# Mutating a minibinder against the ribonuclease P protein

The binder covers a surface of the Mycoplasma pneumoniae ribonuclease P protein component where strands and a neighbouring helix expose hydrophobic side chains, bordered by arginines and lysines.

Target sequence: MSAKTKHHLRDRKVFAALLRSKRRFFSTFLMAYFMPNRVRTWRAAVSISKTKYKLAVERNLIRRQVKAIMREQFCNLNAVDVLVIINQGFLELTFKEKQTIFLNLCQKLQELDAPKPK

Starting binder, 75 residues: QSEEEEDAEGHRMLLTVSEIEELKAQFEEHFKNSPQMLAVVRAEFDKVKGREITFGEFFEIATAIMSAWGRVLAQ

Structure prediction before any mutation:
């Protein structure tokens, strides 16, 4: 099982459940829905607006930056699903600003998440 | 190539009218103390009233609301 498959969300039922959850993170450049899962790891999906970022190269760059930040910061999360919605202006943030937004999100995810088994 | 396909898959799934009304209510609760943002939320969801939309169309509504909030914060 590849690392991409392990942490990737695809199921319509999971997307629908995330959107119906009462667990949201909201900021100017990033919004997220999150919920507990039954898999013993974190899973994420990233949505990037095609109307705000019309070039595929821009969307792919944002996706790769976001996935790298998540792999670095989410490594201790045990059982959470998260859907991330990226708004205009995100790409133009400094790397530190991007990291700070994701640290704030991770804090909310940790409040929901179970302790990592040893 | 597969990364684009994975991300785009969620954009094509449909939300029912009932699911859209639930999402609207979530935003109204979030902004319950901001008459300006309540007006924005209602205007954005009025654009799609009475029909199913894709998840991608919902994400565009969400980003419009996020941008409006950014403008409120800059005042």
């Amino acid at each position: 099982m590849s690392a991409k498959t392990k942490h990737h969300l695809r199921d319509r039922k999971v997307f629908a459940a995330l959107l119906r959850s009462k667990r949201r993170f909201f900021s100017t450049f990033l919004m997220a829905y999150f919920m507990p899962n039954r898999v013993r790891t974190w899973r994420a999906a990233v949505s990037i607006s095609k109307t705000k970022y019309k070039l595929a190269v821009e969307r792919n760059l944002i996706r790769r930056q976001v996935k790298a930040i998540m792999r670095e910061q989410f490594c201790n999360l045990n059982a959470v699903d998260v859907l991330v919605i990226i708004n205009q202006g995100f790409l133009e943030l400094t790397f530190k600003e991007k990291q700070t937004i994701f640290l704030n999100l991770c804090q909310k995810l940790q409040e929901l998440d179970a302790p990592k088994p040893k | 190539q597969s990364e684009e396909e994975e991300d785009a898959e969620g954009h094509r799934m449909l939300l029912t009218v009932s699911e859209i009304e639930e999402l609207k209510a979530q935003f109204e609760e979030h902004f319950k103390n901001s008459p300006q943002m309540l007006a924005v939320v209602r205007a954005e969801f009025d654009k799609v009233k009475g029909r199913e939309i894709t998840f991608g169309e919902f994400f565009e509504i969400a980003t419009a609301i996020m941008s409006a909030w950014g403008r409120v914060l800059a005042q």

All structures and outcomes here are computed, and none is measured in a laboratory. Each mutant is compared with the parent sequence, the best design so far, which stays unless a replacement is stated. Residues belong to the binder unless marked as the target's.

## Mutant 1: What do glutamate 4 to tryptophan, aspartate 7 to tyrosine and alanine 62 to tyrosine do?

Result: Predicted affinity decreases sharply. In the parent's helix 1, Glu4 hydrogen-bonds to target Asn60 and Asp7 forms a salt bridge with target Arg63, while Ala62 in helix 4 grazes target Met31. The mutant cannot be placed reliably, so lost charge and crowding are only possible causes.

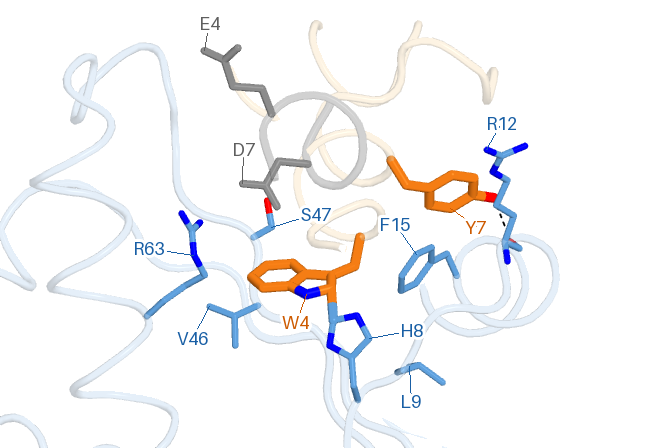
Glutamate 4 to tryptophan and aspartate 7 to tyrosine near target Phe15 and Arg63, with the parent overlaid on the new pose (old side chains gray, new orange, target blue). The close-ups each come from a single predicted structure, whose polar contacts are dashed; only those that persist from model to model count as bonds in the text.

## Mutant 2: What follows from aspartate 7 to tryptophan, glutamate 19 to aspartate and phenylalanine 58 to valine?

Result: The modelled interaction gets much weaker. Trp7 gains packing around target Phe15 but forfeits the bridge to target Arg63. Asp19 switches from target Arg12 to Arg20. Val58 loses Phe58's packing against target Leu19 and Tyr33, probably leaving a hydrophobic gap.

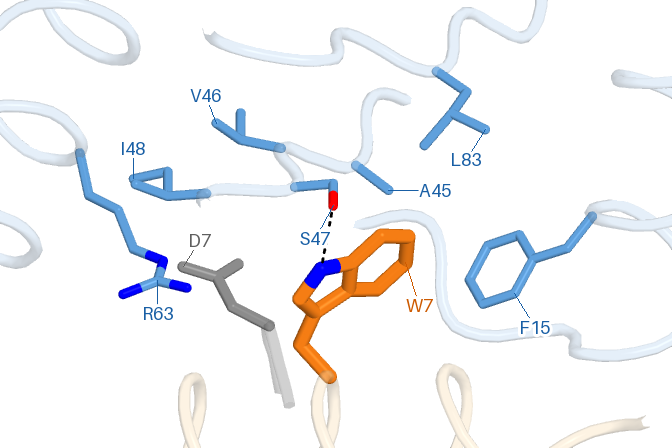
Aspartate 7 to tryptophan, with target Phe15, Ser47 and Arg63.

## Mutant 3: How do phenylalanine 27 to lysine and leucine 73 to asparagine fare?

Result: The modelled interface deteriorates greatly. Phe27, in helix 2, rests against target Phe26 and Met31; lysine instead hydrogen-bonds to target Tyr33. A charge probably suits this greasy patch poorly, although Asn73 also loses a faint contact with target Thr28.

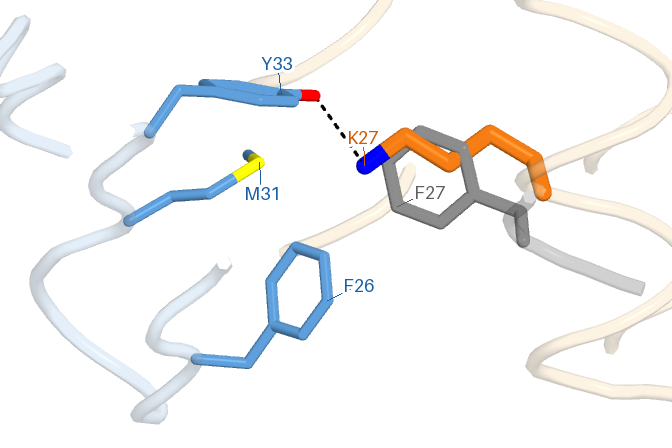
Phenylalanine 27 to lysine, with target Phe26, Met31 and Tyr33.

## Mutant 4: What about glutamate 22 to histidine and phenylalanine 55 to isoleucine?

Result: Predicted affinity is about unchanged. His22 replaces a salt bridge to target Arg20 with packing and a hydrogen bond to its backbone. Ile55 loses target Arg12 but still covers target Phe15 and Leu19, which may suffice even as the binder shifts.

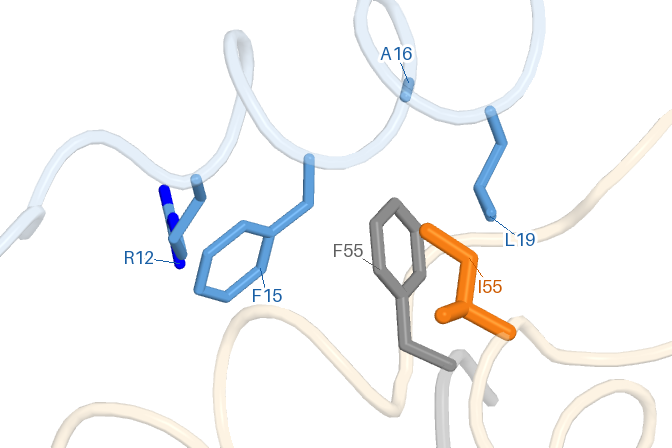
Phenylalanine 55 to isoleucine, with target Arg12, Phe15 and Leu19.

## Mutant 5: What do glutamate 3 to glutamine and glycine 70 to threonine change?

Result: This mutant is less likely to bind, by the model. Residue 3 moves from target Lys4 to Arg63, while residue 70 still only brushes target Thr28. Phe31 and Ile65 both lose target Phe26, suggesting an indirect cost in packing.

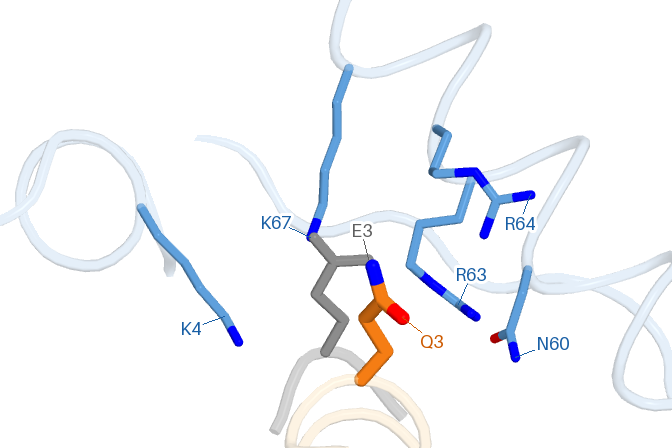
Glutamate 3 to glutamine, with target Lys4 and Arg63.

## Mutant 6: How do serine 2 to glutamate, methionine 13 to glutamate and histidine 30 to tyrosine fare?

Result: The modelled interaction gets weaker. In the loop after helix 1, Glu13 gains a salt bridge to target Arg12 but loses methionine's packing against target Phe15, perhaps a poor trade. Residue 2 still has no lasting contact, and Tyr30 stays on target Phe26.

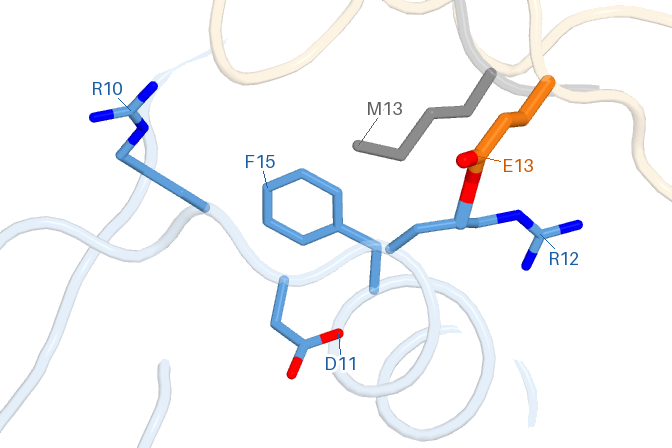
Methionine 13 to glutamate, with target Arg12 and Phe15.

## Mutant 7: What follows from glutamate 6 to histidine and methionine 13 to glutamate?

Result: Predicted affinity decreases. His6 hydrogen-bonds to target His8 and Arg10 but gives up the salt bridge to the latter. Glu13 repeats its earlier trade, making it a suspect, though it is never tested alone.

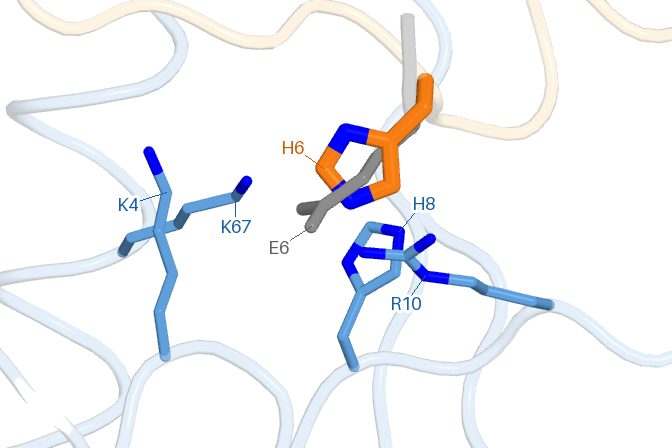
Glutamate 6 to histidine, with target His8 and Arg10.

## Mutant 8: What about histidine 11 to arginine and tryptophan 69 to tyrosine?

Result: The modelled interaction gets much stronger, and both mutations enter the parent sequence. Arg11 keeps the hydrogen bond to target Ser47, and Tyr69, in helix 4, keeps a ring against target Phe26. Glu4 gains a salt bridge to target Arg59, but the contacts hardly explain so large a gain.

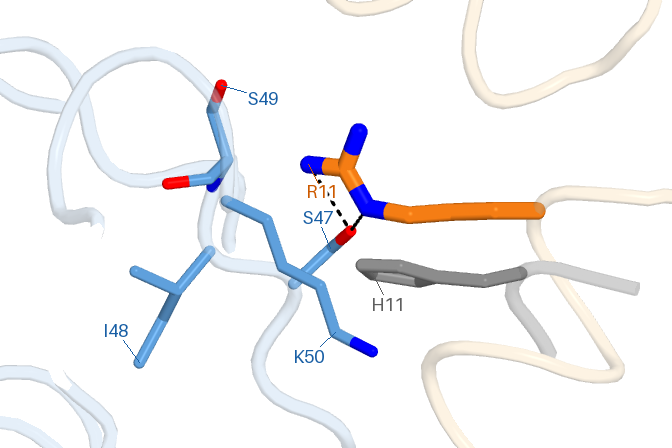
Histidine 11 to arginine, with target Ser47 and Ile48.

## Mutant 9: What do glutamate 4 to aspartate, arginine 11 to histidine and glutamine 26 to glycine do?

Result: The modelled interface deteriorates. The shorter Asp4 still pairs with target Arg59 and Arg63 but misses target Lys50. His11 keeps target Ser47. Gly26 sheds hydrogen bonds to target Leu19, Ser21, Arg24 and Tyr33. Either polar loss could contribute.

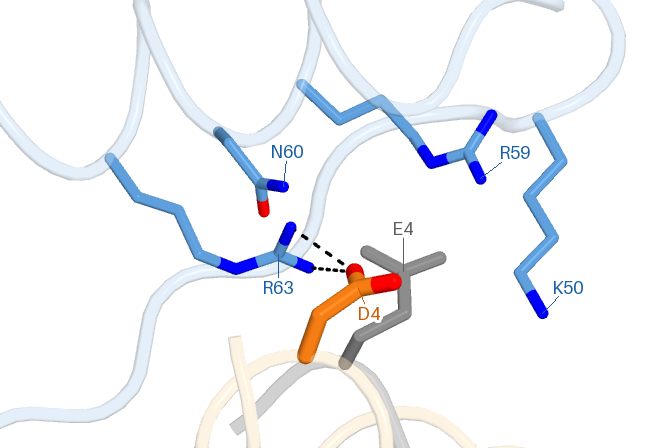
Glutamate 4 to aspartate, with target Lys50, Arg59 and Arg63.

## Mutant 10: How do aspartate 7 to glutamate and glutamine 26 to glycine fare?

Result: By the model, binding becomes less likely. Glu7 preserves aspartate's contacts with target Ser47, Ile48 and Arg63. The cost may lie in helix 2, where Gly26 again drops its hydrogen bonds and Glu22 loses its bridge to target Arg20.

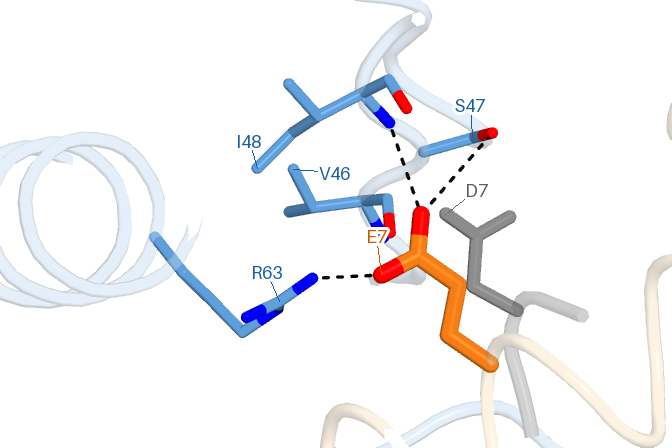
Aspartate 7 to glutamate, with target Ser47, Ile48 and Arg63.

## Mutant 11: What follows from methionine 13 to arginine, threonine 63 to glutamine and methionine 66 to valine?

Result: Predicted affinity decreases steeply. In the parent, Met13 touches target Arg12, Thr63 touches target Asn87, and Met66 nestles among target Phe26, Phe29, Met31 and their neighbours. Valine may be too short and arginine may be repelled, but without a dependable pose these remain guesses.

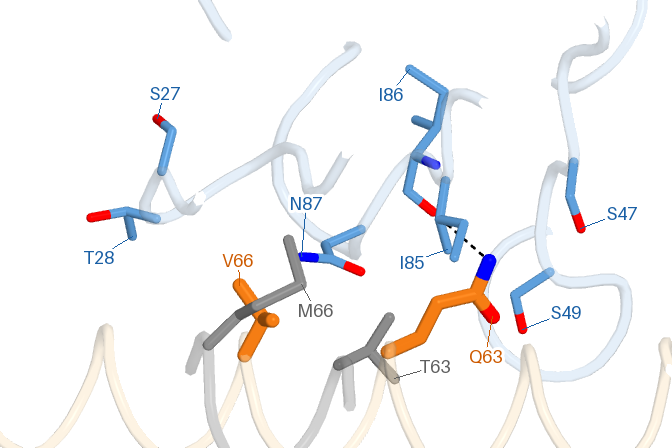
Methionine 66 to valine and threonine 63 to glutamine, with target Thr28 and Asn87.

## Mutant 12: What do glutamate 3 to aspartate and aspartate 7 to asparagine change?

Result: The modelled interaction weakens. Asp3 keeps its bridge to target Lys67 and exchanges target His8 for Lys4. Neutral Asn7 still touches target Arg63 but cannot form a salt bridge, and Glu4 loses its own bridge there, suggesting that charge matters.

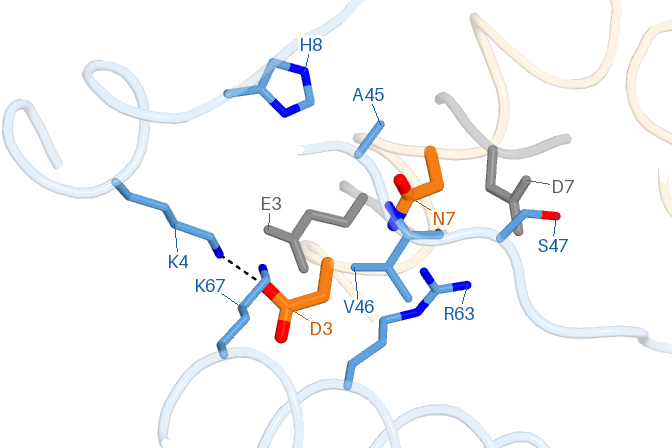
Aspartate 7 to asparagine and glutamate 3 to aspartate, with target Lys4, Arg63 and Lys67.

## Mutant 13: How do glutamate 19 to leucine and glutamine 26 to glycine fare?

Result: Predicted affinity increases, and the parent sequence takes both mutations. Glu19 scarcely reaches target Arg20, whereas leucine lies against both target Leu19 and Arg20. Gly26 loses its hydrogen bonds as in mutants 9 and 10, so the new hydrophobic packing plausibly helps, though leucine is not tested alone.

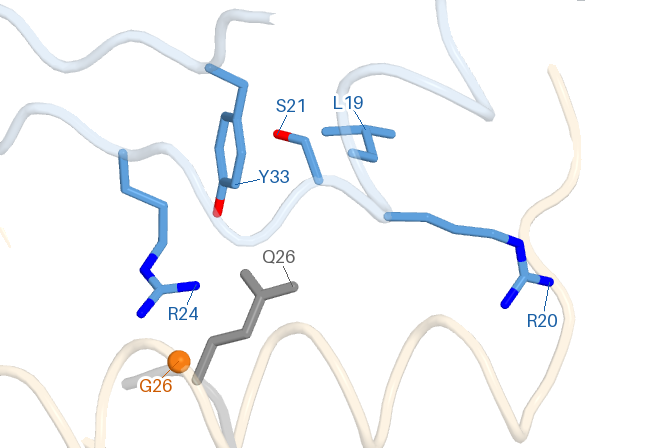
Glutamine 26 to glycine, with target Leu19, Arg24 and Tyr33.

## Mutant 14: What about aspartate 7 to glutamine, leucine 19 to tyrosine and threonine 63 to leucine?

Result: The modelled interface deteriorates. Gln7 reduces the salt bridge with target Arg63 to a hydrogen bond. Tyr19 keeps leucine's packing and adds bonds to the target backbone, while Leu63 spreads onto target Met31 and Ile85. These additions may not repay the lost charge.

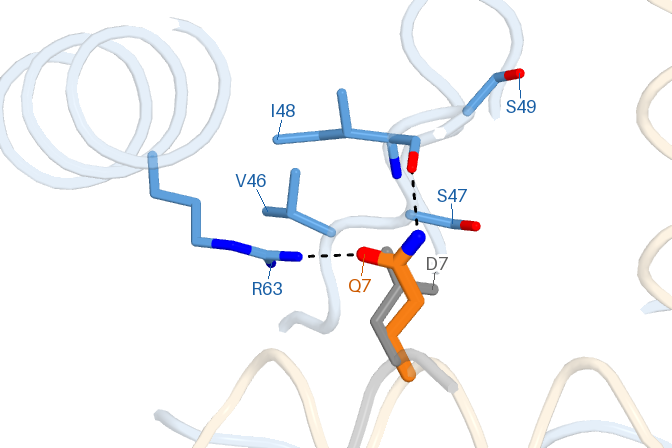
Aspartate 7 to glutamine, with target Ser47, Ile48 and Arg63.

## Mutant 15: What do glutamate 4 to tryptophan, leucine 19 to tyrosine and phenylalanine 59 to tyrosine do?

Result: Binding is far less likely, by the model. Trp4 abandons salt bridges to target Lys50, Arg59 and Arg63 and lodges near target His8 and Trp42 as the binder shifts, a likely source of the loss. Tyr19 leaves target Leu19, while Tyr59 stays against target Ser47 and Ile85.

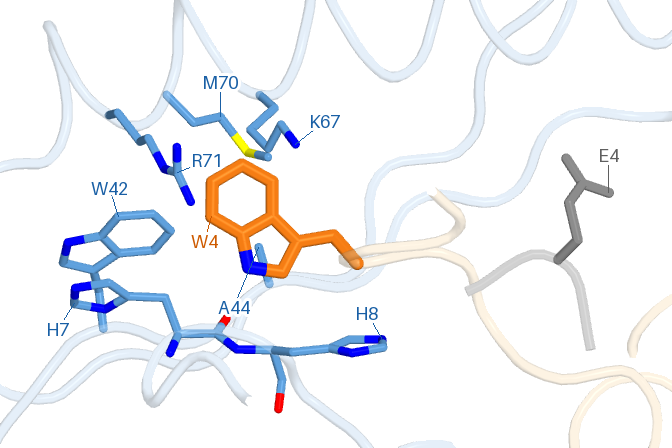
Glutamate 4 to tryptophan near target His8, Trp42 and Lys67, with the parent overlaid on the new pose.

## Mutant 16: What follows from glutamate 22 to glutamine and phenylalanine 59 to tyrosine?

Result: Predicted affinity decreases slightly. Gln22 swaps the salt bridge with target Arg20 for a bond to its backbone. Tyr59 retains its packing and hydrogen-bonds to the backbone of target Ser49 and Ile86, which may merely offset burying a hydroxyl.

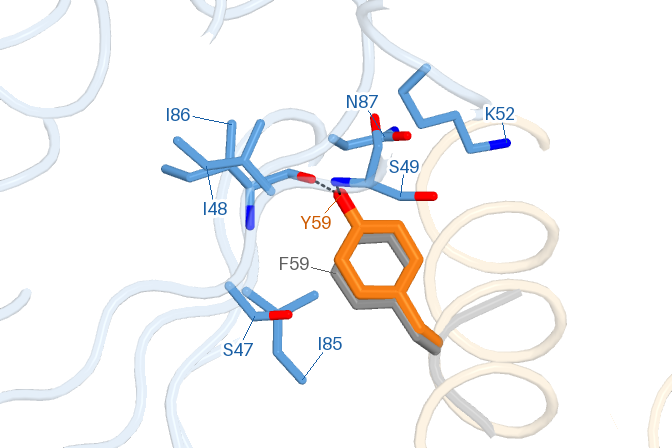
Phenylalanine 59 to tyrosine, with target Ser49, Ile85 and Ile86.

## Mutant 17: How do aspartate 7 to glutamate, phenylalanine 59 to valine and valine 72 to leucine fare?

Result: The modelled interaction stays about level. Glu7 maintains the bridge to target Arg63, and residue 72 makes no steady contact either way. Val59 keeps only target Ser49, so the ring's wider packing appears dispensable here.

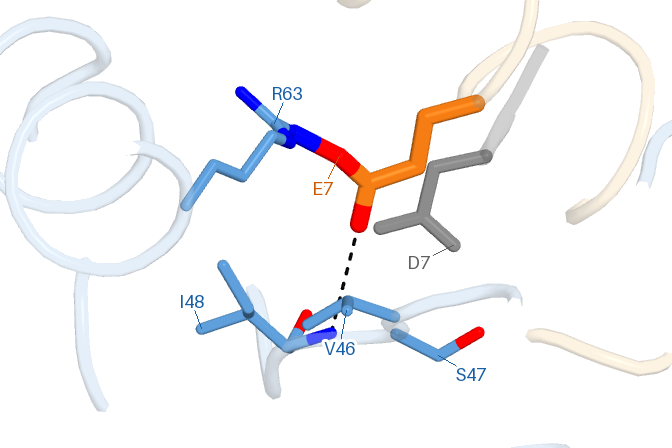
Aspartate 7 to glutamate, with target Ile48 and Arg63.

## Mutant 18: What do leucine 23 to methionine and phenylalanine 27 to tyrosine change?

Result: The modelled interface deteriorates severely. Met23 keeps target Leu19 but loses target Tyr33, and Tyr27 still meets target Phe26 and Met31. The contacts explain little, although a hydroxyl, like lysine earlier, may be too polar here.

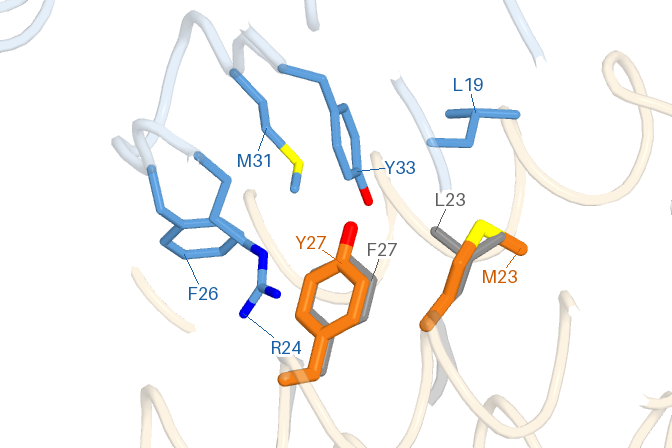
Phenylalanine 27 to tyrosine and leucine 23 to methionine, with target Phe26, Met31 and Tyr33.

## Mutant 19: What about glycine 10 to methionine, arginine 11 to histidine and alanine 64 to asparagine?

Result: Predicted affinity increases slightly, and all three mutations are kept. Where glycine only skims target Phe15, Met10 packs against target Phe15 and Leu83. Residue 64, previously without a steady partner, hydrogen-bonds to target Lys52. His11 keeps target Ser47 but loses the bond to target Ile48. Either addition could supply the gain.

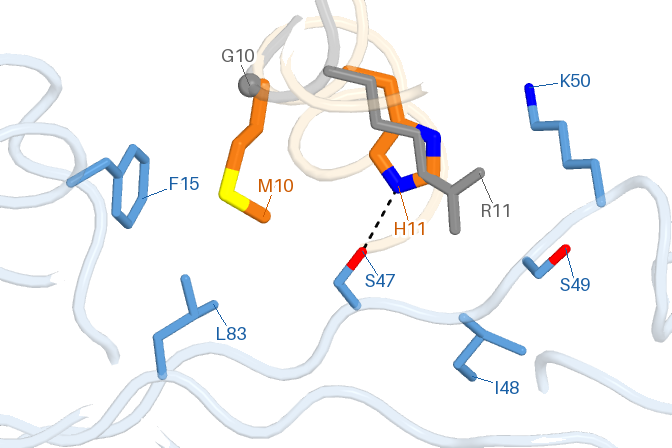
Arginine 11 to histidine and glycine 10 to methionine, with target Phe15, Ser47 and Leu83.

## What does this target want from a binder?

Mutant 19 is the best design overall, with a confidently modelled interface and much higher predicted affinity than the start. It carries Met10, Leu19, Gly26, Asn64 and Tyr69, with position 11 back to histidine.

Final binder: QSEEEEDAEMHRMLLTVSLIEELKAGFEEHFKNSPQMLAVVRAEFDKVKGREITFGEFFEIATNIMSAYGRVLAQ

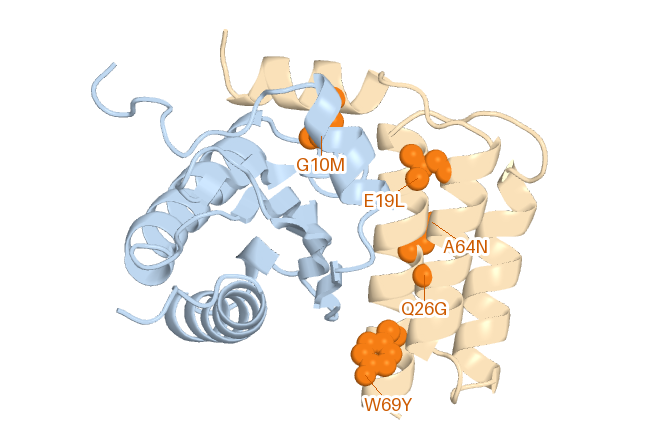
The final complex, with the target pale blue, the binder pale orange and side chains that differ from the start as orange spheres.

The predictions favor an acidic helix 1, with glutamate at 4 and either acid at 7 facing target Arg59 and Arg63, and Glu6 facing target Arg10. They also favor a hydrophobic centre: Met10 and Phe55 on target Phe15; Leu19, Leu23 and Phe58 around target Leu19; and Phe27, Met66 and Tyr69 around target Phe26. Polar Glu60 and Asn64 meet target Lys52, and positions 55 and 59 appear to tolerate smaller hydrophobic side chains.

Because the mutations come in groups, advice on single positions is inference. The predictions argue against neutral or bulky replacements for the helix 1 acids, charge at 13, polar groups at 27, and shorter side chains at 58 or 66.